# Fitting an antibody Fv to a BrnT family toxin

The binder covers a helix near the C-terminus of a BrnT family toxin from Pseudomonadota, together with the end of the chain and a neighbouring patch of largely hydrophobic strands. A predictive model supplies every structure and binding outcome here; none is measured.

Target: MTFDEAITVFYDDHAILIADPDHSFYEERFLLLGRSERSNILVVVHCERDNNLRIISARKATKQETIQYGRQQ

Starting Fv: VH: QVQLQQSGAELMNPGASVKISCKSTGYSITSGAMEWVKQRPGHGLEWMGEIFAGYDLTNHNEKFKGKAIFTADASSNTAYMELSSLTSEDSAVYYCARPKRGLGAALGYWGQGTLVTVSA VL: DVLMTQTPLSLPVSLGDQASISCRSSQTNTNIFFPFSLEWYLQKPGQSPKLLIYKISNRASGVPDRVSGSGSGTDFTLKISRVEAEDLGVYYCFQFNNDPGTFGGGTKLEIK

The predicted pose of the binder on its target:
Amino acid sequence: MTFDEAITVFYDDHAILIADPDHSFYEERFLLLGRSERSNILVVVHCERDNNLRIISARKATKQETIQYGRQQ
Amino acid sequence: QVQLQQSGAELMNPGASVKISCKSTGYSITSGAMEWVKQRPGHGLEWMGEIFAGYDLTNHNEKFKGKAIFTADASSNTAYMELSSLTSEDSAVYYCARPKRGLGAALGYWGQGTLVTVSA
Amino acid sequence: DVLMTQTPLSLPVSLGDQASISCRSSQTNTNIFFPFSLEWYLQKPGQSPKLLIYKISNRASGVPDRVSGSGSGTDFTLKISRVEAEDLGVYYCFQFNNDPGTFGGGTKLEIK
């Protein structure tokens, strides 16, 4: 999984954003569940620093996360 | 103007298989989920499972694993459910349904139902 | 599986009465992406089920304001303030936050 693919999830108008419940004490982190340009469903963990987007990690969604995304579309 | 149109009633022999169609108009079957629901007389509604045609993914209620197979044909915008090894317990009305965007996962669209009758 | 227990199973009423239907879930929502969502459906004789209430208390389009939903935790209620003939049929609660999705057993609203 490359961060080049992960950033394309931010163009999914129907992606689901939630505050990361396990966020670090020093920064507010978010989870973005959405579809990439390659049609993968990804979870992109990110934060904003100095008005810039910073991707912390990206992974393919689990089966259950994909199901929850698809039911909301 | 979303509409789900199901195939007609089926009279089947025990042990046979049947394939029910659910044609969608006004909404792409590749955009989200299609759900399948069983209703036996006197037994209420049972969620059977779902297909996400755009993600090549199915999810079953465990009770119906091995009984039901969900497929879809994006070019005709049609979802299918195949029931195998039919018994009298499979005699029911079967609905396709799907979530309506903006309402969470709430099933805002329903097909008209397909009656399957399995003879004794 | 989440068990959805509806009471009563049959609710005979006179037109104009208030009706109240209870739905209790055996567990609460564990999904972090989606808040708990409890739905109510009405199936009139000879028809497909129709969505009435989503996300516990929101009326679907075309549902009159005499129909309301409420609840929290594991206890949910559907109320109809003045029953009309078009309200007759079987009401089902439904949860889809935990797999598998499960319906309550249904409550038949009928004229006594």

Residues are numbered sequentially along each chain, without an antibody numbering scheme. At the start, heavy Glu50 and light Asp99 form salt bridges with target Arg71, heavy CDR-H2 lies along the helix, and light CDR-L1 reaches the strands.

## Candidate 1: heavy F52W, light F36N

The predicted affinity conferred by heavy F52W with light F36N falls far below that of the starting design. Heavy Phe52 packs against target Ile67, Gly70 and Arg71, whereas light Phe36 has no lasting contact. The variant yields no reliable pose, so neither the larger ring nor the lost one can be singled out. Both swaps are discarded.

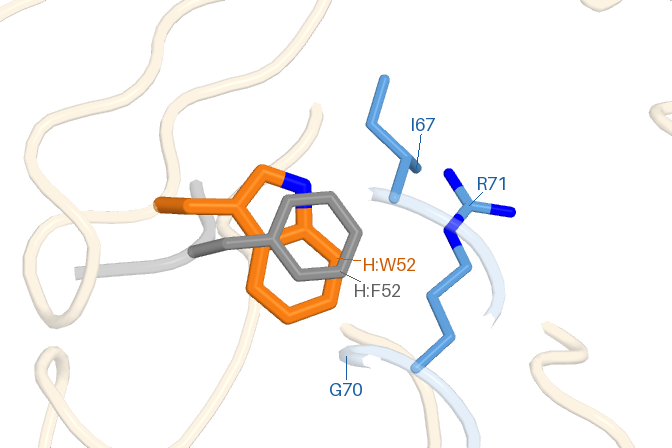
Heavy F52W is shown with target Ile67, Gly70 and Arg71, the old side chain in gray, the new in orange and the target's residues in blue. Throughout, dashed lines are the polar contacts of just the one model drawn; the text goes by what most predictions agree on, which may be fewer bonds.

## Candidate 2: light A60F

Light A60F likely disfavors complex formation. Neither side chain at this CDR-L2 position holds a target contact. Elsewhere, light Phe34 and Asn97 gain contacts while heavy Tyr55 leaves target Tyr69, changes that do not explain the decline. The starting design stands.

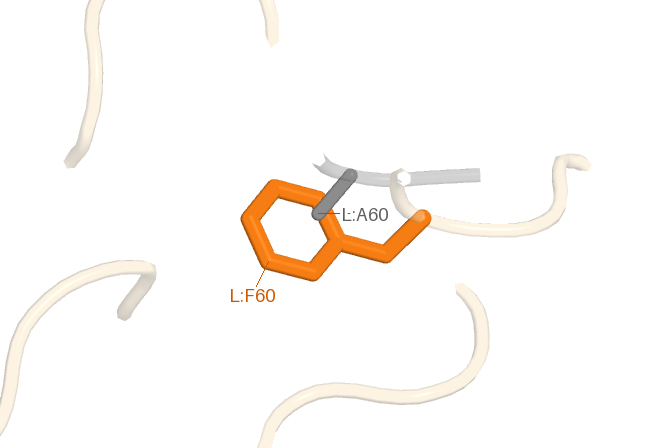
Light A60F is shown, with no target residue near enough to draw.

## Candidate 3: light N31L

Against the starting design, the light N31L variant wins on predicted affinity. In CDR-L1, asparagine only grazes target Gln68, while leucine packs against Gln64 and Gln68, plausibly covering their methylene groups. Nearby, light Phe33 gains backbone hydrogen bonds to target Gln68 and Gln72, although light Phe34 leaves target Ile16. The swap is carried forward.

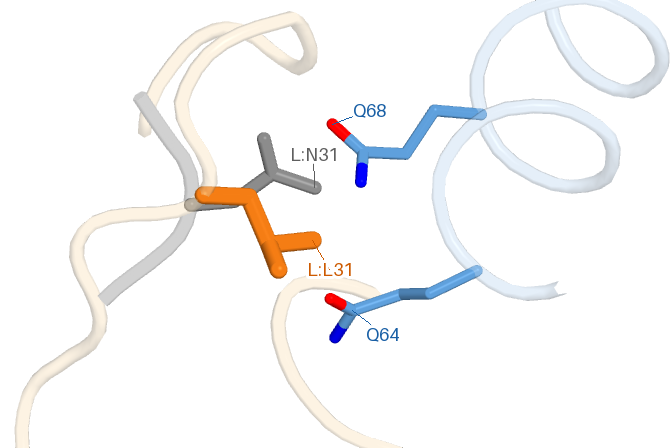
Light N31L is shown with target Gln64 and Gln68.

## Candidate 4: heavy A33M, heavy P99I, light F34N

Given heavy A33M, heavy P99I and light F34N, the model expects improved binding. In CDR-H1, Met33 replaces a glancing contact with packing on target Ile67, Gly70 and Arg71, plus a backbone hydrogen bond to Gly70. In CDR-H3, Ile99 extends proline's contact with target Arg71 to Gln72 and Gln73. Light Asn34 trades phenylalanine's packing and backbone bond for a hydrogen bond to target Gln72.

Heavy Phe52 also shifts from target Ile67 and Arg71 toward Thr66 and Tyr69. Fuller coverage of the helix may account for the gain, but the credit cannot be divided. All three swaps are kept.

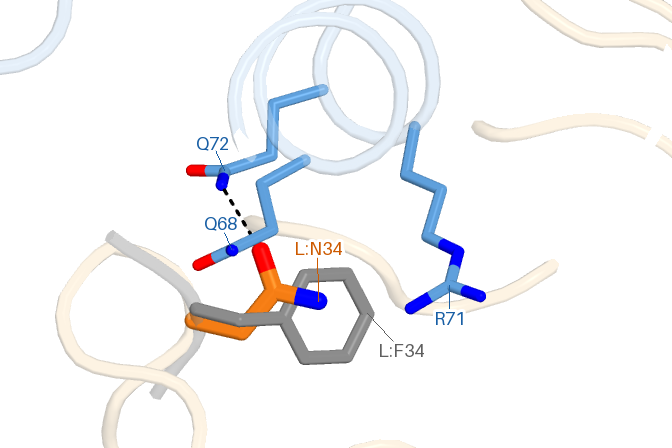
Light F34N is shown with target Gln68, Arg71 and Gln72.

## Candidate 5: heavy F52W, light F96W

Introduced together, heavy F52W and light F96W leave the predicted affinity about the same. Heavy Trp52 covers target Thr66, Tyr69 and Gly70, and light Trp96 in CDR-L3 rests on target Arg71, just as the phenylalanines do. The larger rings appear to fit here without reaching new partners. Neither is kept.

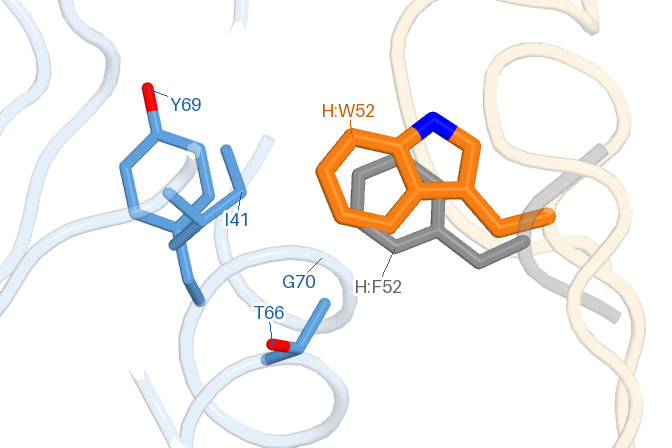
Heavy F52W is shown with target Ile41, Thr66, Tyr69 and Gly70.

## Candidate 6: heavy L57T

The computed affinity conferred by heavy L57T roughly equals that of the best design so far. The shorter threonine retains leucine's packing on target Lys63 and Ile67 but loses Thr66, which heavy Tyr55 picks up, perhaps in compensation. Leucine stays.

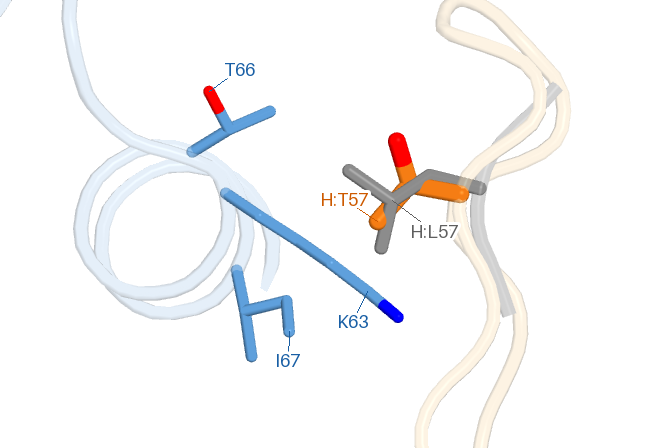
Heavy L57T is shown with target Lys63, Thr66 and Ile67.

## Candidate 7: light I32W

Light I32W likely leaves complex formation largely unaffected. Isoleucine packs on target Ile18, and tryptophan adds target Pro21 and Leu31. A large ring is chemically suited to this hydrophobic patch, yet the added contacts bring no evident benefit. Isoleucine is retained.

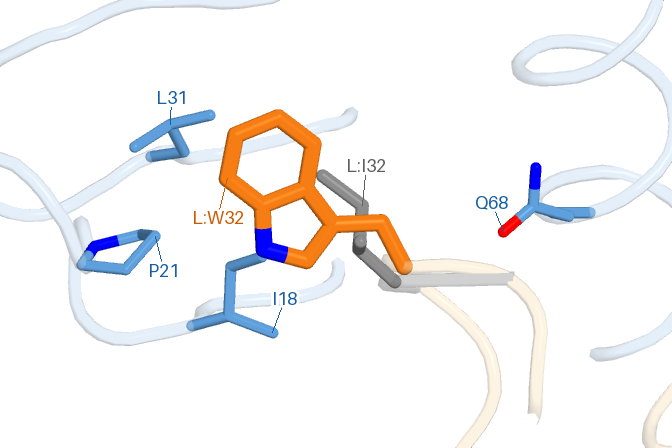
Light I32W is shown with target Ile18, Pro21, Leu31 and Gln68.

## Candidate 8: heavy G32H

Against the best design so far, the heavy G32H variant about ties on predicted affinity. Glycine only brushes target Gly70 and Gln73, whereas histidine packs on Gln73. The gain may be offset, since heavy Tyr27 and Met33 lose hydrogen bonds to the target backbone and heavy Glu50 loses packing on target Arg71. Glycine stays.

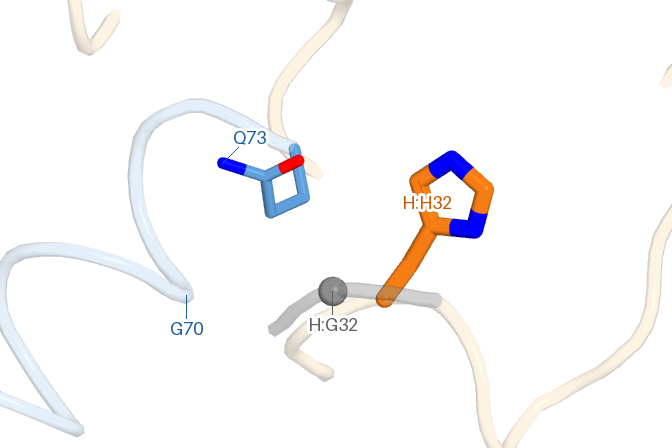
Heavy G32H is shown with target Gly70 and Gln73.

## Candidate 9: light F33L

Given light F33L, the model expects diminished binding. Phenylalanine spans target Ile16, Ile18, Leu31, Leu33 and Val43 on the strands and Glu65 and Gln68 on the helix. Leucine keeps only Ile18, Glu65 and Gln68 and loses the backbone bond to target Gln72, while light Ile32 slips off target Ile18. Hydrophobic character alone seems insufficient without the ring's breadth. The swap is rejected.

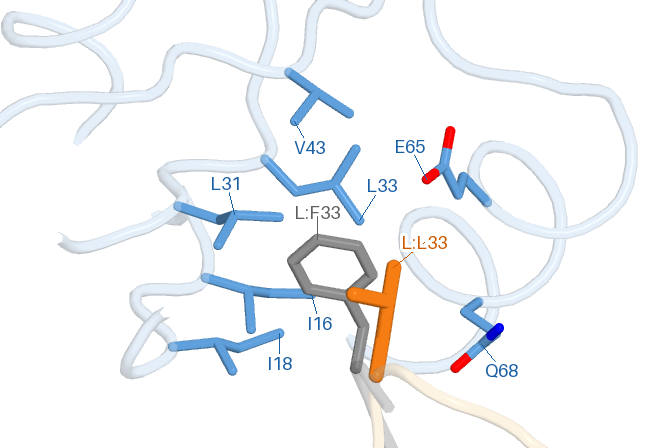
Light F33L is shown with target Ile16, Ile18, Leu31, Leu33, Val43, Glu65 and Gln68.

## Candidate 10: heavy I99P, light A60F

Introduced together, heavy I99P and light A60F improve the predicted affinity. The restored proline keeps target Arg71 but gives up Gln72 and Gln73. Heavy Arg98 and Arg101 now hydrogen-bond to target Gln73, and heavy Ala105 packs on target Arg71, so proline may shape CDR-H3 favorably. Light Phe60 again has no lasting contact. It fared worse alone in Candidate 2, but its role in this background is unresolved. Both swaps are carried forward.

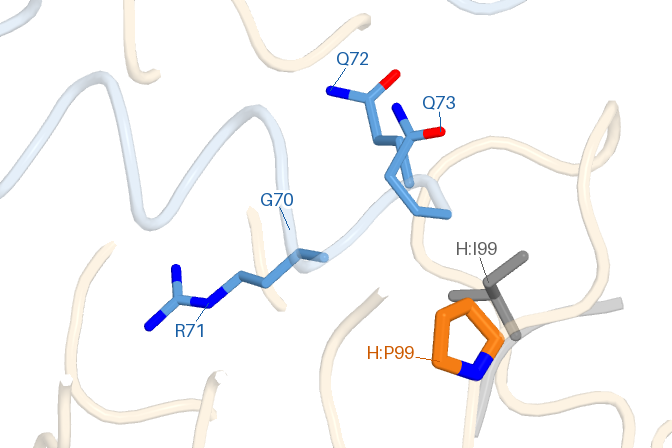
Heavy I99P is shown with target Gly70, Arg71, Gln72 and Gln73.

## Candidate 11: heavy F52Q, heavy L57F

The predicted affinity conferred by heavy F52Q with heavy L57F trails that of the best design so far by a wide margin. Gln52 holds none of the ring's contacts with target Thr66, Tyr69 and Gly70, though Phe57 adds target Ile67 to Lys63 and Thr66. Heavy Met33 also loses packing and its backbone bond. Removing a flat cover from the helix is a plausible cause, though not isolated. Both swaps are dropped.

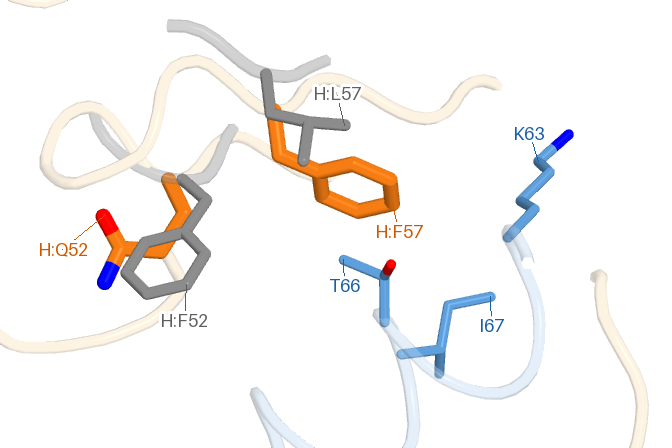
Heavy L57F and F52Q are shown with target Lys63, Thr66 and Ile67, the old binder laid onto the new pose.

## Candidate 12: heavy F52Q, heavy R101T

Heavy F52Q with heavy R101T likely disfavors complex formation strongly. The pair removes both the ring on the helix and the long arginine that packs against and hydrogen-bonds to target His14 and Gln73. No trustworthy pose emerges, so the new contacts are unknown. Neither swap is kept.

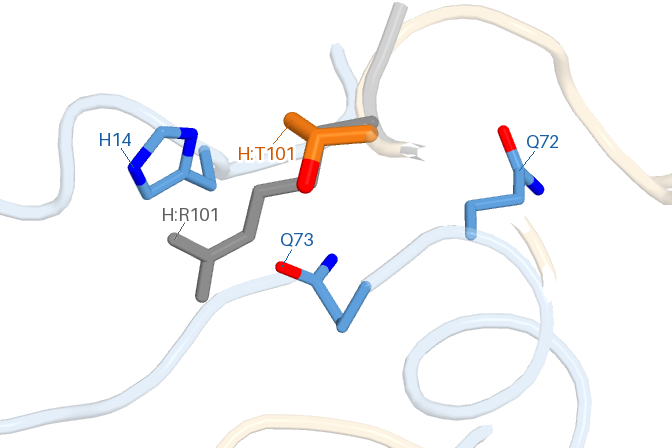
Heavy R101T is shown with target His14, Gln72 and Gln73, the variant laid onto the earlier design's pose.

## Candidate 13: heavy N59V

Against the best design so far, the heavy N59V variant roughly ties on modelled affinity. Both side chains pack on target Ile67, which suggests that this CDR-H2 contact depends little on polarity. Heavy Pro99 additionally reaches target Gln72 and Gln73, without evident benefit. Asparagine stays.

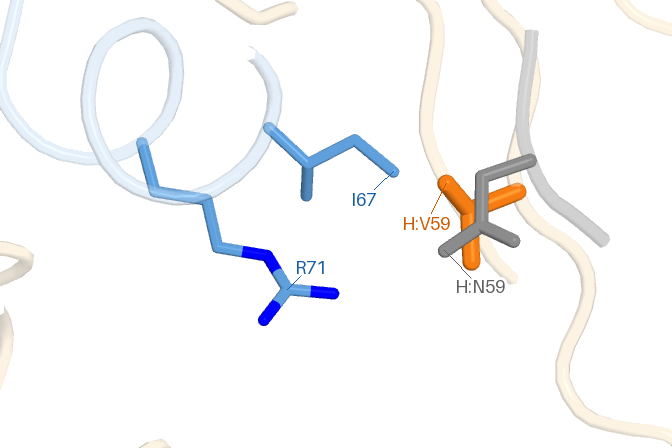
Heavy N59V is shown with target Ile67 and Arg71.

## Candidate 14: heavy F52W, heavy R101Y

Given heavy F52W and heavy R101Y, the model expects essentially unaltered binding. Trp52 preserves the packing on target Thr66, Tyr69 and Gly70. Tyr101 still packs on target His14 and Gln73, exchanging arginine's hydrogen bonds for one to the backbone of target Asp13. A positive charge thus seems dispensable here. Neither swap is adopted.

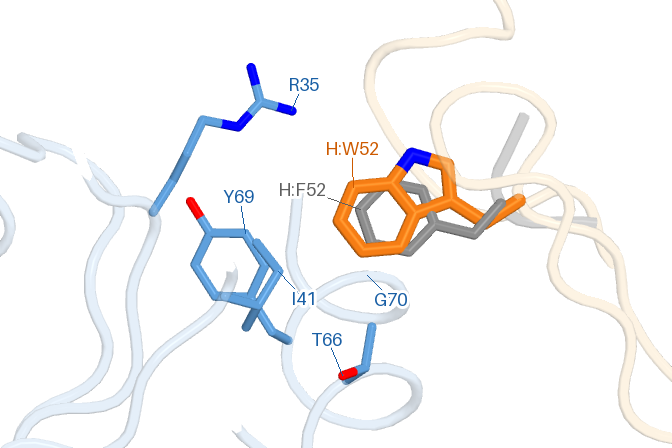
Heavy F52W is shown with target Arg35, Ile41, Thr66, Tyr69 and Gly70.

## Candidate 15: heavy F52S, heavy P99Q, heavy R101L

Introduced together, heavy F52S, P99Q and R101L severely compromise the predicted affinity. Ser52 loses the ring's hold on the helix, Gln99 keeps proline's contact with target Arg71, and Leu101 packs on target His14 and Gln73 without hydrogen bonding. Heavy Met33 again loses its bond to target Gly70. The parallel with Candidates 11 and 12 points toward the missing ring, though the other swaps may contribute. All are discarded.

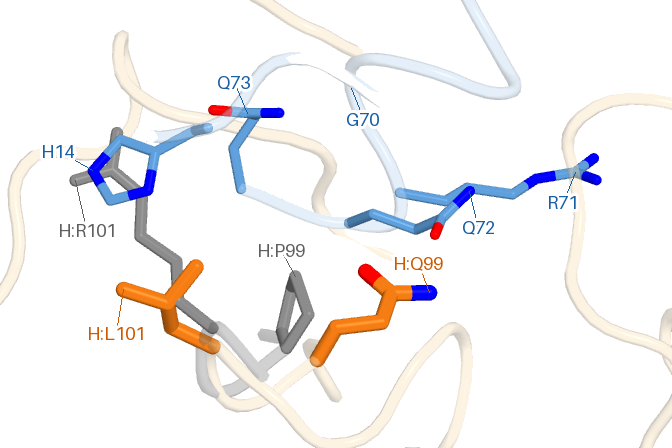
Heavy R101L and P99Q are shown with target His14, Gly70, Arg71, Gln72 and Gln73.

## Candidate 16: heavy S31E, light L31N, light P35L

The predicted affinity conferred by heavy S31E, light L31N and light P35L about equals that of the best design so far. Heavy Glu31 replaces a faint touch on target Gln73 with a backbone hydrogen bond to target Arg35. Light Asn31 trades packing on target Gln64 and Gln68 for a hydrogen bond to Gln68, and light Leu35 loses proline's marginal contact with target Gln72. Light Phe33 covers less of the strands, so gains and losses may cancel. None is kept.

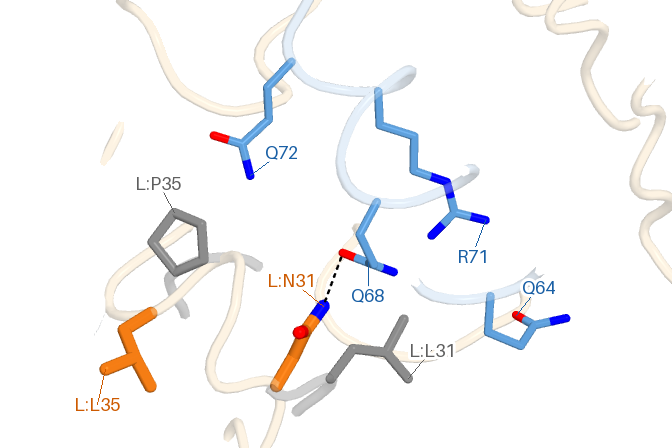
Light L31N and P35L are shown with target Gln64, Gln68, Arg71 and Gln72.

## The resulting design

The best design overall is Candidate 10, which differs from the start by heavy A33M and light N31L, F34N and A60F. Its interface is modelled with confidence, and it is predicted to bind far better than the starting Fv.

Final Fv: VH: QVQLQQSGAELMNPGASVKISCKSTGYSITSGMMEWVKQRPGHGLEWMGEIFAGYDLTNHNEKFKGKAIFTADASSNTAYMELSSLTSEDSAVYYCARPKRGLGAALGYWGQGTLVTVSA VL: DVLMTQTPLSLPVSLGDQASISCRSSQTNTLIFNPFSLEWYLQKPGQSPKLLIYKISNRFSGVPDRVSGSGSGTDFTLKISRVEAEDLGVYYCFQFNNDPGTFGGGTKLEIK

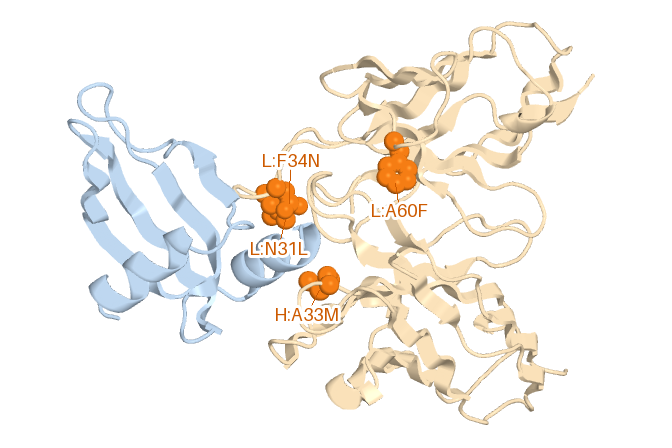
The final complex is shown with the target in pale blue, the binder in pale orange and the side chains that differ from the start as orange spheres.

## What this target wants

The predictions favor a binder that surrounds target Arg71, with acidic partners at heavy 50 and light 99 and packing from heavy Met33, Pro99 and Ala105 and light Phe96. They favor a broad ring at light 33 for the hydrophobic strands, and leucine at light 31 against target Gln64 and Gln68. Heavy 52 appears to need an aromatic face over target Thr66, Tyr69 and Gly70, with phenylalanine sufficient and tryptophan tolerated in the later backgrounds. At heavy 101, arginine or tyrosine supplies both reach and hydrogen bonding near target His14.

The predictions argue against shrinking light Phe33 or placing glutamine or serine at heavy 52, although those two were only tried alongside other swaps. Extra bulk at heavy 32, light 32 or light 96 brings no expected gain, even where it adds contacts.